# Fitting a two-helix minibinder to a CBS domain protein

A methionine sits partway along the last helix of our target, a greasy side chain among charged neighbours. The target is a CBS domain-containing protein from Alphaproteobacteria, and the binder is a 63-residue pair of helices joined by a loop.

Target: MTIAAILQERDHEIVHCTPGTSVGDAARLLAERRIGALPVMAAPDGGTSGAVQGIFSERDLLYCLAHEGVAVLDRPVAEVMTSPVISVRRDTAVLDALALMTEQRVRHLPVLEGDGGDGVLVGFLSIGDLVKYRLEKMEREAEAMREYIRSA

Starting binder: SRKERMEEKVDEAEENLGTARKIIDKAAKLDAGDDELERLLKKSIAIFKRIAELERQIRELFQ

The two are predicted to dock like this:
Amino acid sequence: MTIAAILQERDHEIVHCTPGTSVGDAARLLAERRIGALPVMAAPDGGTSGAVQGIFSERDLLYCLAHEGVAVLDRPVAEVMTSPVISVRRDTAVLDALALMTEQRVRHLPVLEGDGGDGVLVGFLSIGDLVKYRLEKMEREAEAMREYIRSA
Amino acid sequence: SRKERMEEKVDEAEENLGTARKIIDKAAKLDAGDDELERLLKKSIAIFKRIAELERQIRELFQ
């Protein structure tokens, strides 16, 4: 099972921001879209082209507010985002991606096509997305195996 | 019998799936700190690895 299978079952917009987006504007976007993190993209062109430079998360926001106070809201996300980016590819096994997230203590993984530095963002997956998909697949496979045993 | 052994492994896989579902539902409801979420994820990954092993064993019994 690879990440490619999850992306084929999803047709979701990848909500993102740019390095110059203020922390305050990024926080509003997180709240409005009810999401936990944003990939920070080098060039906004209405799509997913351009390099992923970092991730700005609710956790990053809380950290910034705790250390710098509300003045941080005016700073660009590029100054406070998590970087460098830990990413995966379409052909990465789901269990390997989950192990990577656990080992590196990250809750979101950008999925890149091409070389990591020059890759195009083709997905942005949470821990929940990966575990839910894996569980549902295993449930379907167990049902199929039991049906096969009954018919044999 | 081989069929009985296959059924026993599917039973164990379904039991582990139920456990994993409970852990994932709990994690989804928690606005948990990083330590508790990490613990639940490690537990879920261990369960997924056990289920994958049972699936391999079932496939061997089919052949």

Nothing here is measured: the structures are predictions, and every binding outcome is inferred from them. Each variant carries substitutions in the binder and is compared with the baseline, the best design so far.

## 1. G33Q/A52E

What happens with glutamine in the loop and glutamate in helix 2? The starting binder has no reliable pose, so its original contacts are unknown.

Result: The variant is expected to be a weaker binder. Its pose is also uncertain, leaving the cause open.

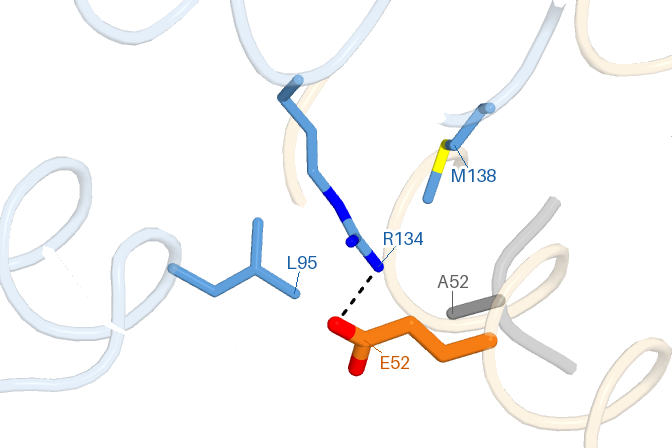
A52E near target L95, R134 and M138, with the old side chain gray, the new one orange and target residues blue. Dashes in these pictures mark polar contacts in a single prediction; a bond that most other predictions lack is treated as absent in the text.

## 2. R21F

Does phenylalanine suit helix 1 in place of R21, whose partners are unresolved?

Result: A weaker binder is expected, with no dependable pose to explain why.

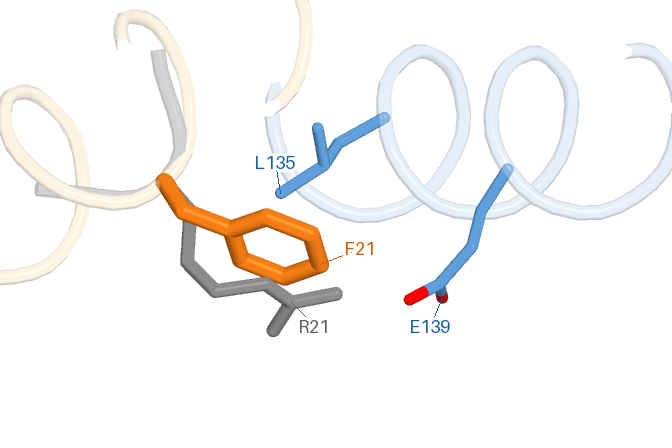
R21F beside target L135 and E139.

## 3. D34S

What if the loop's D34, also without known partners, becomes neutral serine?

Result: Expected binding is about the same. S34 grazes target R105, apparently adding little.

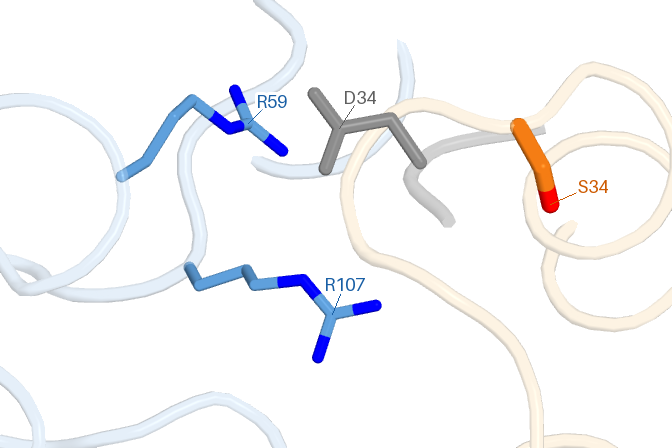
D34S with target R59 and R107.

## 4. L17H/I51E

How does the binder respond when a hydrophobic residue in each helix turns polar? Neither has assignable contacts.

Result: Predicted binding hardly moves, and the pose stays unresolved.

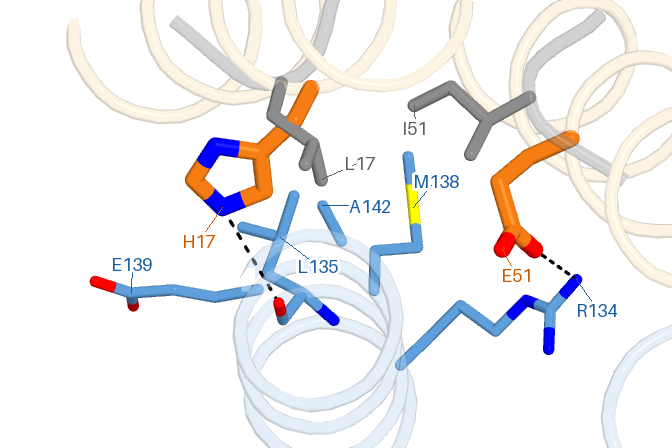
L17H/I51E near target R134, M138 and E139.

## 5. R21L

What about an aliphatic side chain in place of R21?

Result: This variant is expected to be a weaker binder. Both hydrophobic replacements lose, hinting that arginine's charge matters, though neither gives a trustworthy pose.

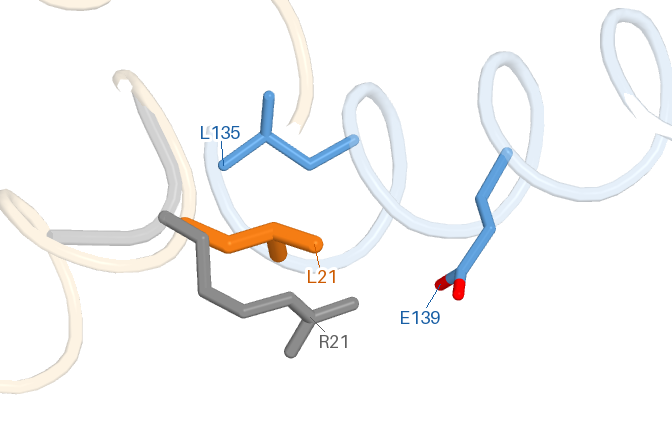
R21L beside target L135 and E139.

## 6. E55F

What does an aromatic ring do in helix 2, replacing a glutamate with unknown contacts?

Result: The variant is expected to be a far stronger binder and becomes the baseline. F55 nestles against target M138, E141, A142 and M145. It probably covers a greasy patch while removing a charge that target E141 would repel.

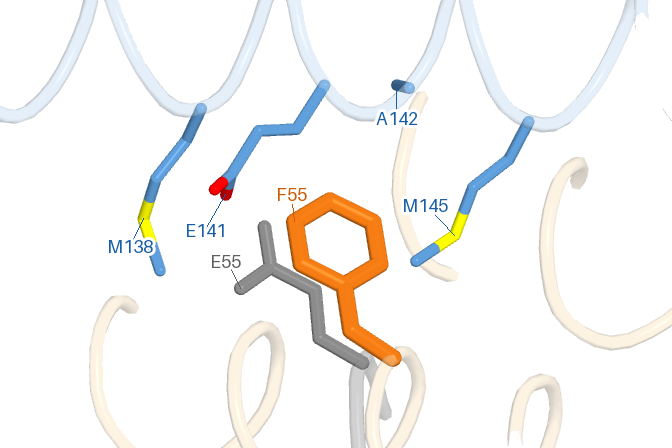
E55F among target M138, E141, A142 and M145.

## 7. G33Q/I58W

The backbone of loop residue G33 hydrogen-bonds to target R105, and I58 in helix 2 touches target M145. What if both grow?

Result: A far weaker binder is expected. W58 reaches target M145 and Y148, but Q33 makes no lasting contact. Binder L30 and A32 lose target R107, although binder D34 gains salt bridges. A rearranged loop may be responsible, but neither substitution is tested alone.

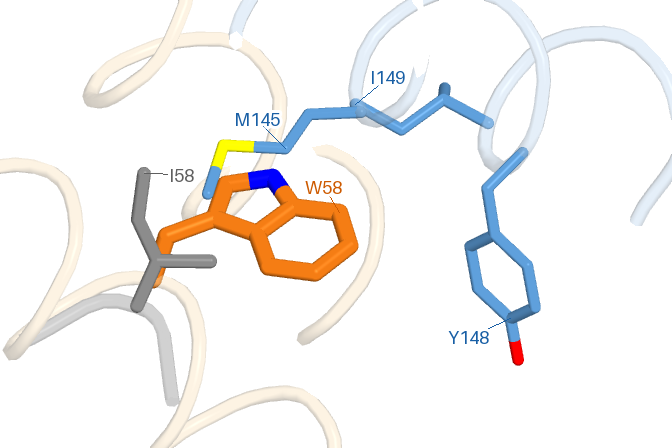
I58W with target M145, Y148 and I149.

## 8. L37W/F62M

At opposite ends of helix 2, L37 grazes target R107 and F62 rests on target Y148. How do tryptophan and methionine compare?

Result: The pair is expected to make a stronger binder, and both are carried forward. W37 contacts target T102, R105, R107 and I127, while M62 meets target M145 and Y148. Broader packing at either end could explain the gain.

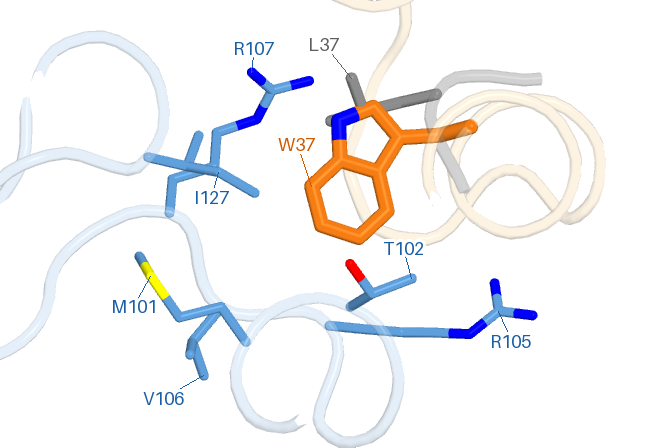
L37W among target T102, R105, R107 and I127.

## 9. L17Q

L17 in helix 1 lies against target M138 and E139. What does a polar side chain do here?

Result: Expected binding is essentially unchanged, so leucine stays. Q17 still touches target E139 and hydrogen-bonds to the backbone of M138, perhaps offsetting lost hydrophobic contact.

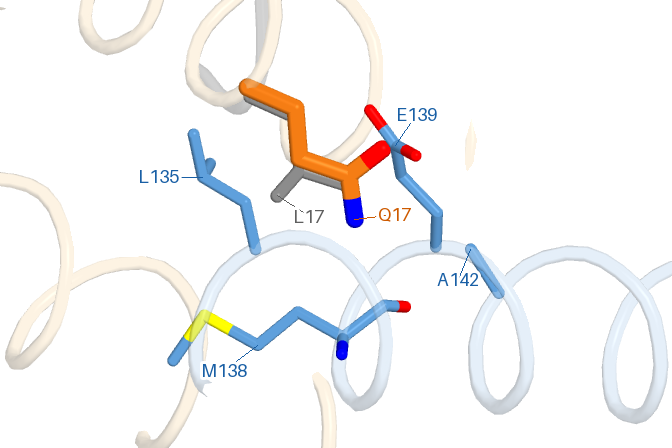
L17Q beside target M138 and E139.

## 10. W37F

W37 spans target T102, R105, R107 and I127. How does a single ring fare?

Result: It is expected to give a weaker binder. F37 keeps only target R107 and I127, suggesting that tryptophan's wider face is needed to cover this patch.

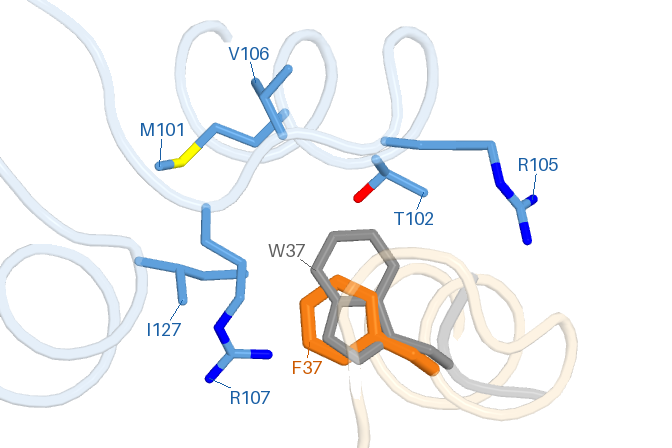
W37F among target T102, R105, R107 and I127.

## 11. A32G

Loop residue A32 leans on target R107. What follows from removing its methyl group?

Result: The expectation is a weaker binder. G32 only brushes target R107, and binder L30 and G33 lose their backbone hydrogen bonds to the target. Glycine may leave the loop too flexible.

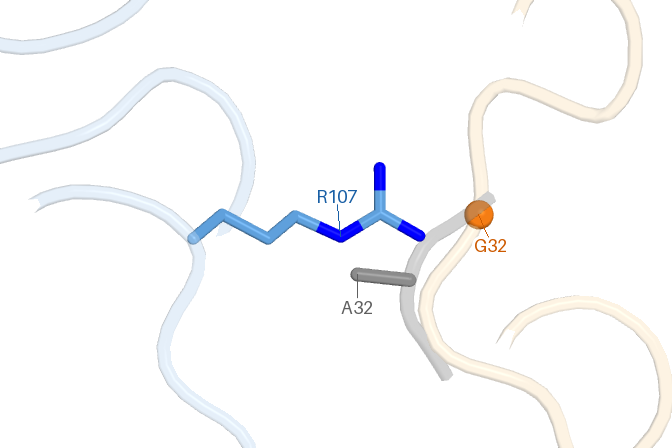
A32G near target R107, with the old binder laid onto the new pose.

## 12. V10L

V10 in helix 1 touches target R146. What does one more carbon change?

Result: The variant is expected to be a weaker binder. L10 adds target A142 and M145, yet distant binder residues L30, G33 and D35 lose polar contacts with target R105 and R107. The extra bulk may shift the whole binder.

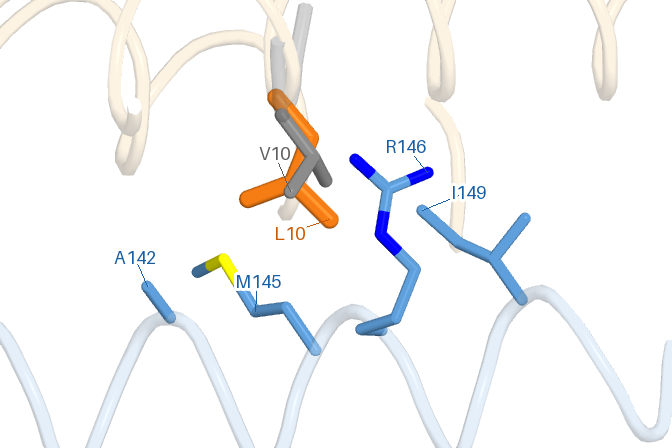
V10L with target A142, M145 and R146.

## 13. K3R/K42S

K3 in helix 1 rests on target I149, and K42 in helix 2 skims target T102. What if both lysines are replaced?

Result: A weaker binder is expected. Both positions keep their contacts, while binder G33 and W37 lose hold of target R105. The local contacts do not explain that change.

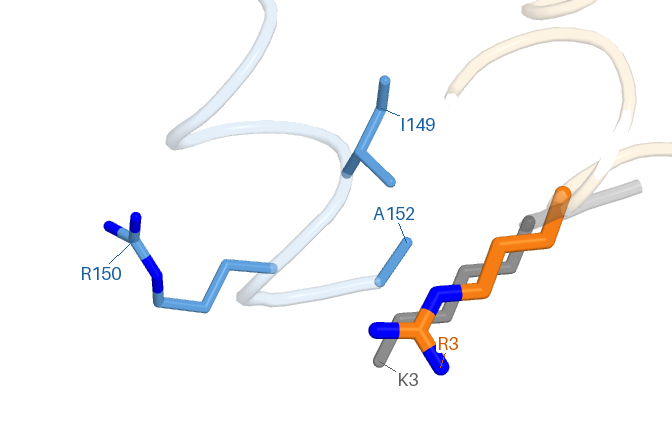
K3R near target I149, R150 and A152.

## 14. F48L

F48, midway along helix 2, contacts target L95, L98, R134, L135 and M138. How does leucine fit?

Result: This variant is expected to bind more weakly. L48 retains just target L95 and M138, probably because it underfills the space.

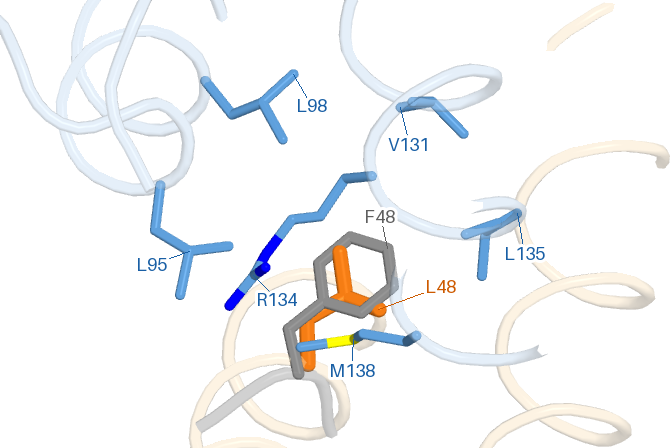
F48L among target L95, L98, R134, L135 and M138.

## 15. E38V

E38 in helix 2 touches target T102 and forms a salt bridge with target R105. What happens without its charge?

Result: The variant is expected to be a stronger binder and becomes the baseline. V38 still touches both residues, and binder A32 gains a backbone hydrogen bond to target R105. Losing the salt bridge may free that arginine to engage the loop.

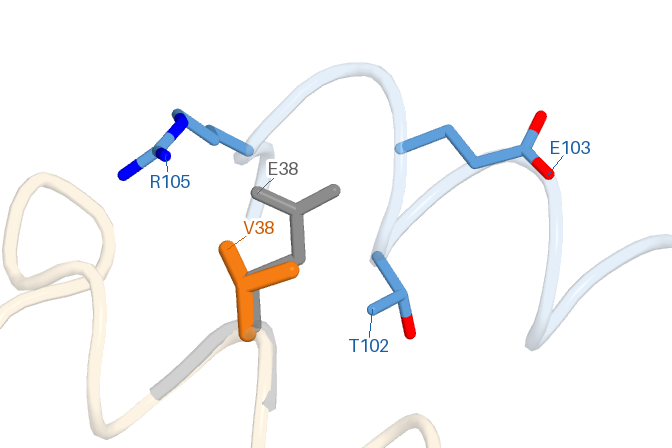
E38V beside target T102, E103 and R105.

## 16. R59M

Binder R59, late in helix 2, forms a salt bridge with target E141. How does methionine compare?

Result: Predicted binding holds level, so arginine stays. M59 settles against target M145, apparently an even trade.

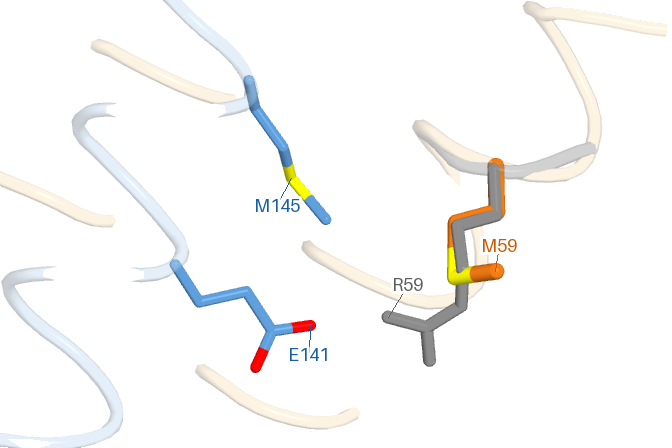
R59M with target E141 and M145.

## 17. D11E

D11 in helix 1 forms a salt bridge with target R146. Does a longer acid make a difference?

Result: A comparable binder is expected, and the baseline stands. E11 scarcely meets target R146, suggesting that this bridge contributes little.

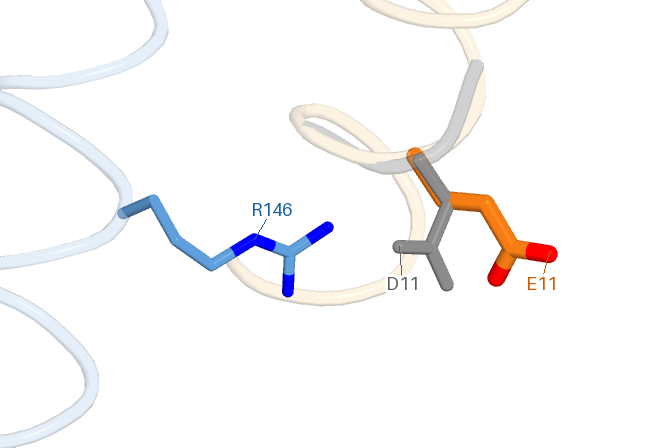
D11E beside target R146.

## 18. D11K/L41V

D11 pairs with target R146, while L41 in helix 2 contacts target T102 and I127. What if the first reverses charge and the second shrinks?

Result: Expected binding is much the same, and neither substitution is kept. K11 only grazes target R146, and V41 retains both partners. The bridge again looks dispensable, though opposing effects could cancel.

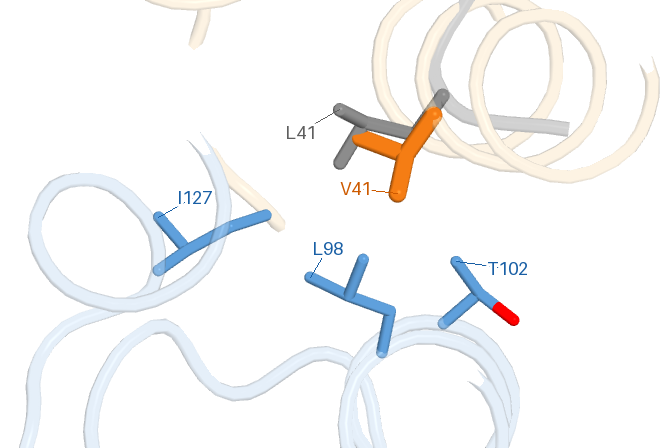
L41V near target L98, T102 and I127.

## What this target wants

The best design is variant 15, carrying L37W/E38V/E55F/F62M. It has a confidently modelled interface and is expected to be a far stronger binder than the start.

Final binder: SRKERMEEKVDEAEENLGTARKIIDKAAKLDAGDDEWVRLLKKSIAIFKRIAELFRQIRELMQ

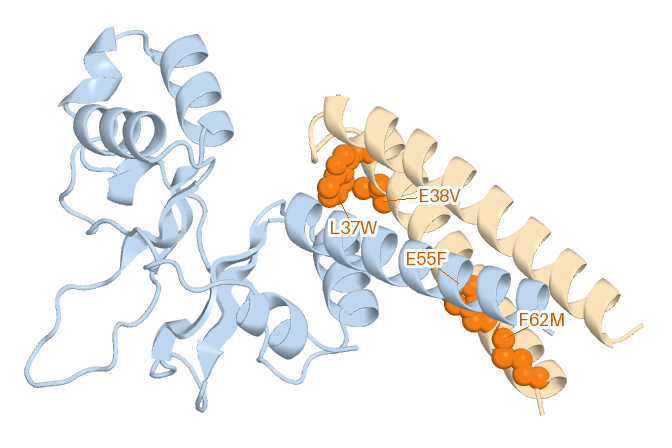
The final complex, with the target pale blue, the binder pale orange and side chains that differ from the start as orange spheres.

The predictions favor three large aromatic side chains along the binder's second helix. W37 covers target T102, R105 and I127. F48 and F55 flank target M138, the methionine we began with. Shrinking W37 or F48 weakens predicted binding, and phenylalanine far outperforms glutamate at position 55. M62 extends this face, though its own contribution is untested.

Near target R105 and R107, the predictions favor valine at binder position 38 and a loop that offers backbone hydrogen bonds, with alanine at 32 and probably glycine at 33. On helix 1 they prefer compact V10 and charged R21, which pairs with target E139 in the final model. Binder positions 11, 17 and 59 tolerate the changes tried.

The things to avoid, by these predictions, are undersized aromatic anchors, a hydrophobic residue at 21, and added bulk that gains local contacts while the loop loses its own.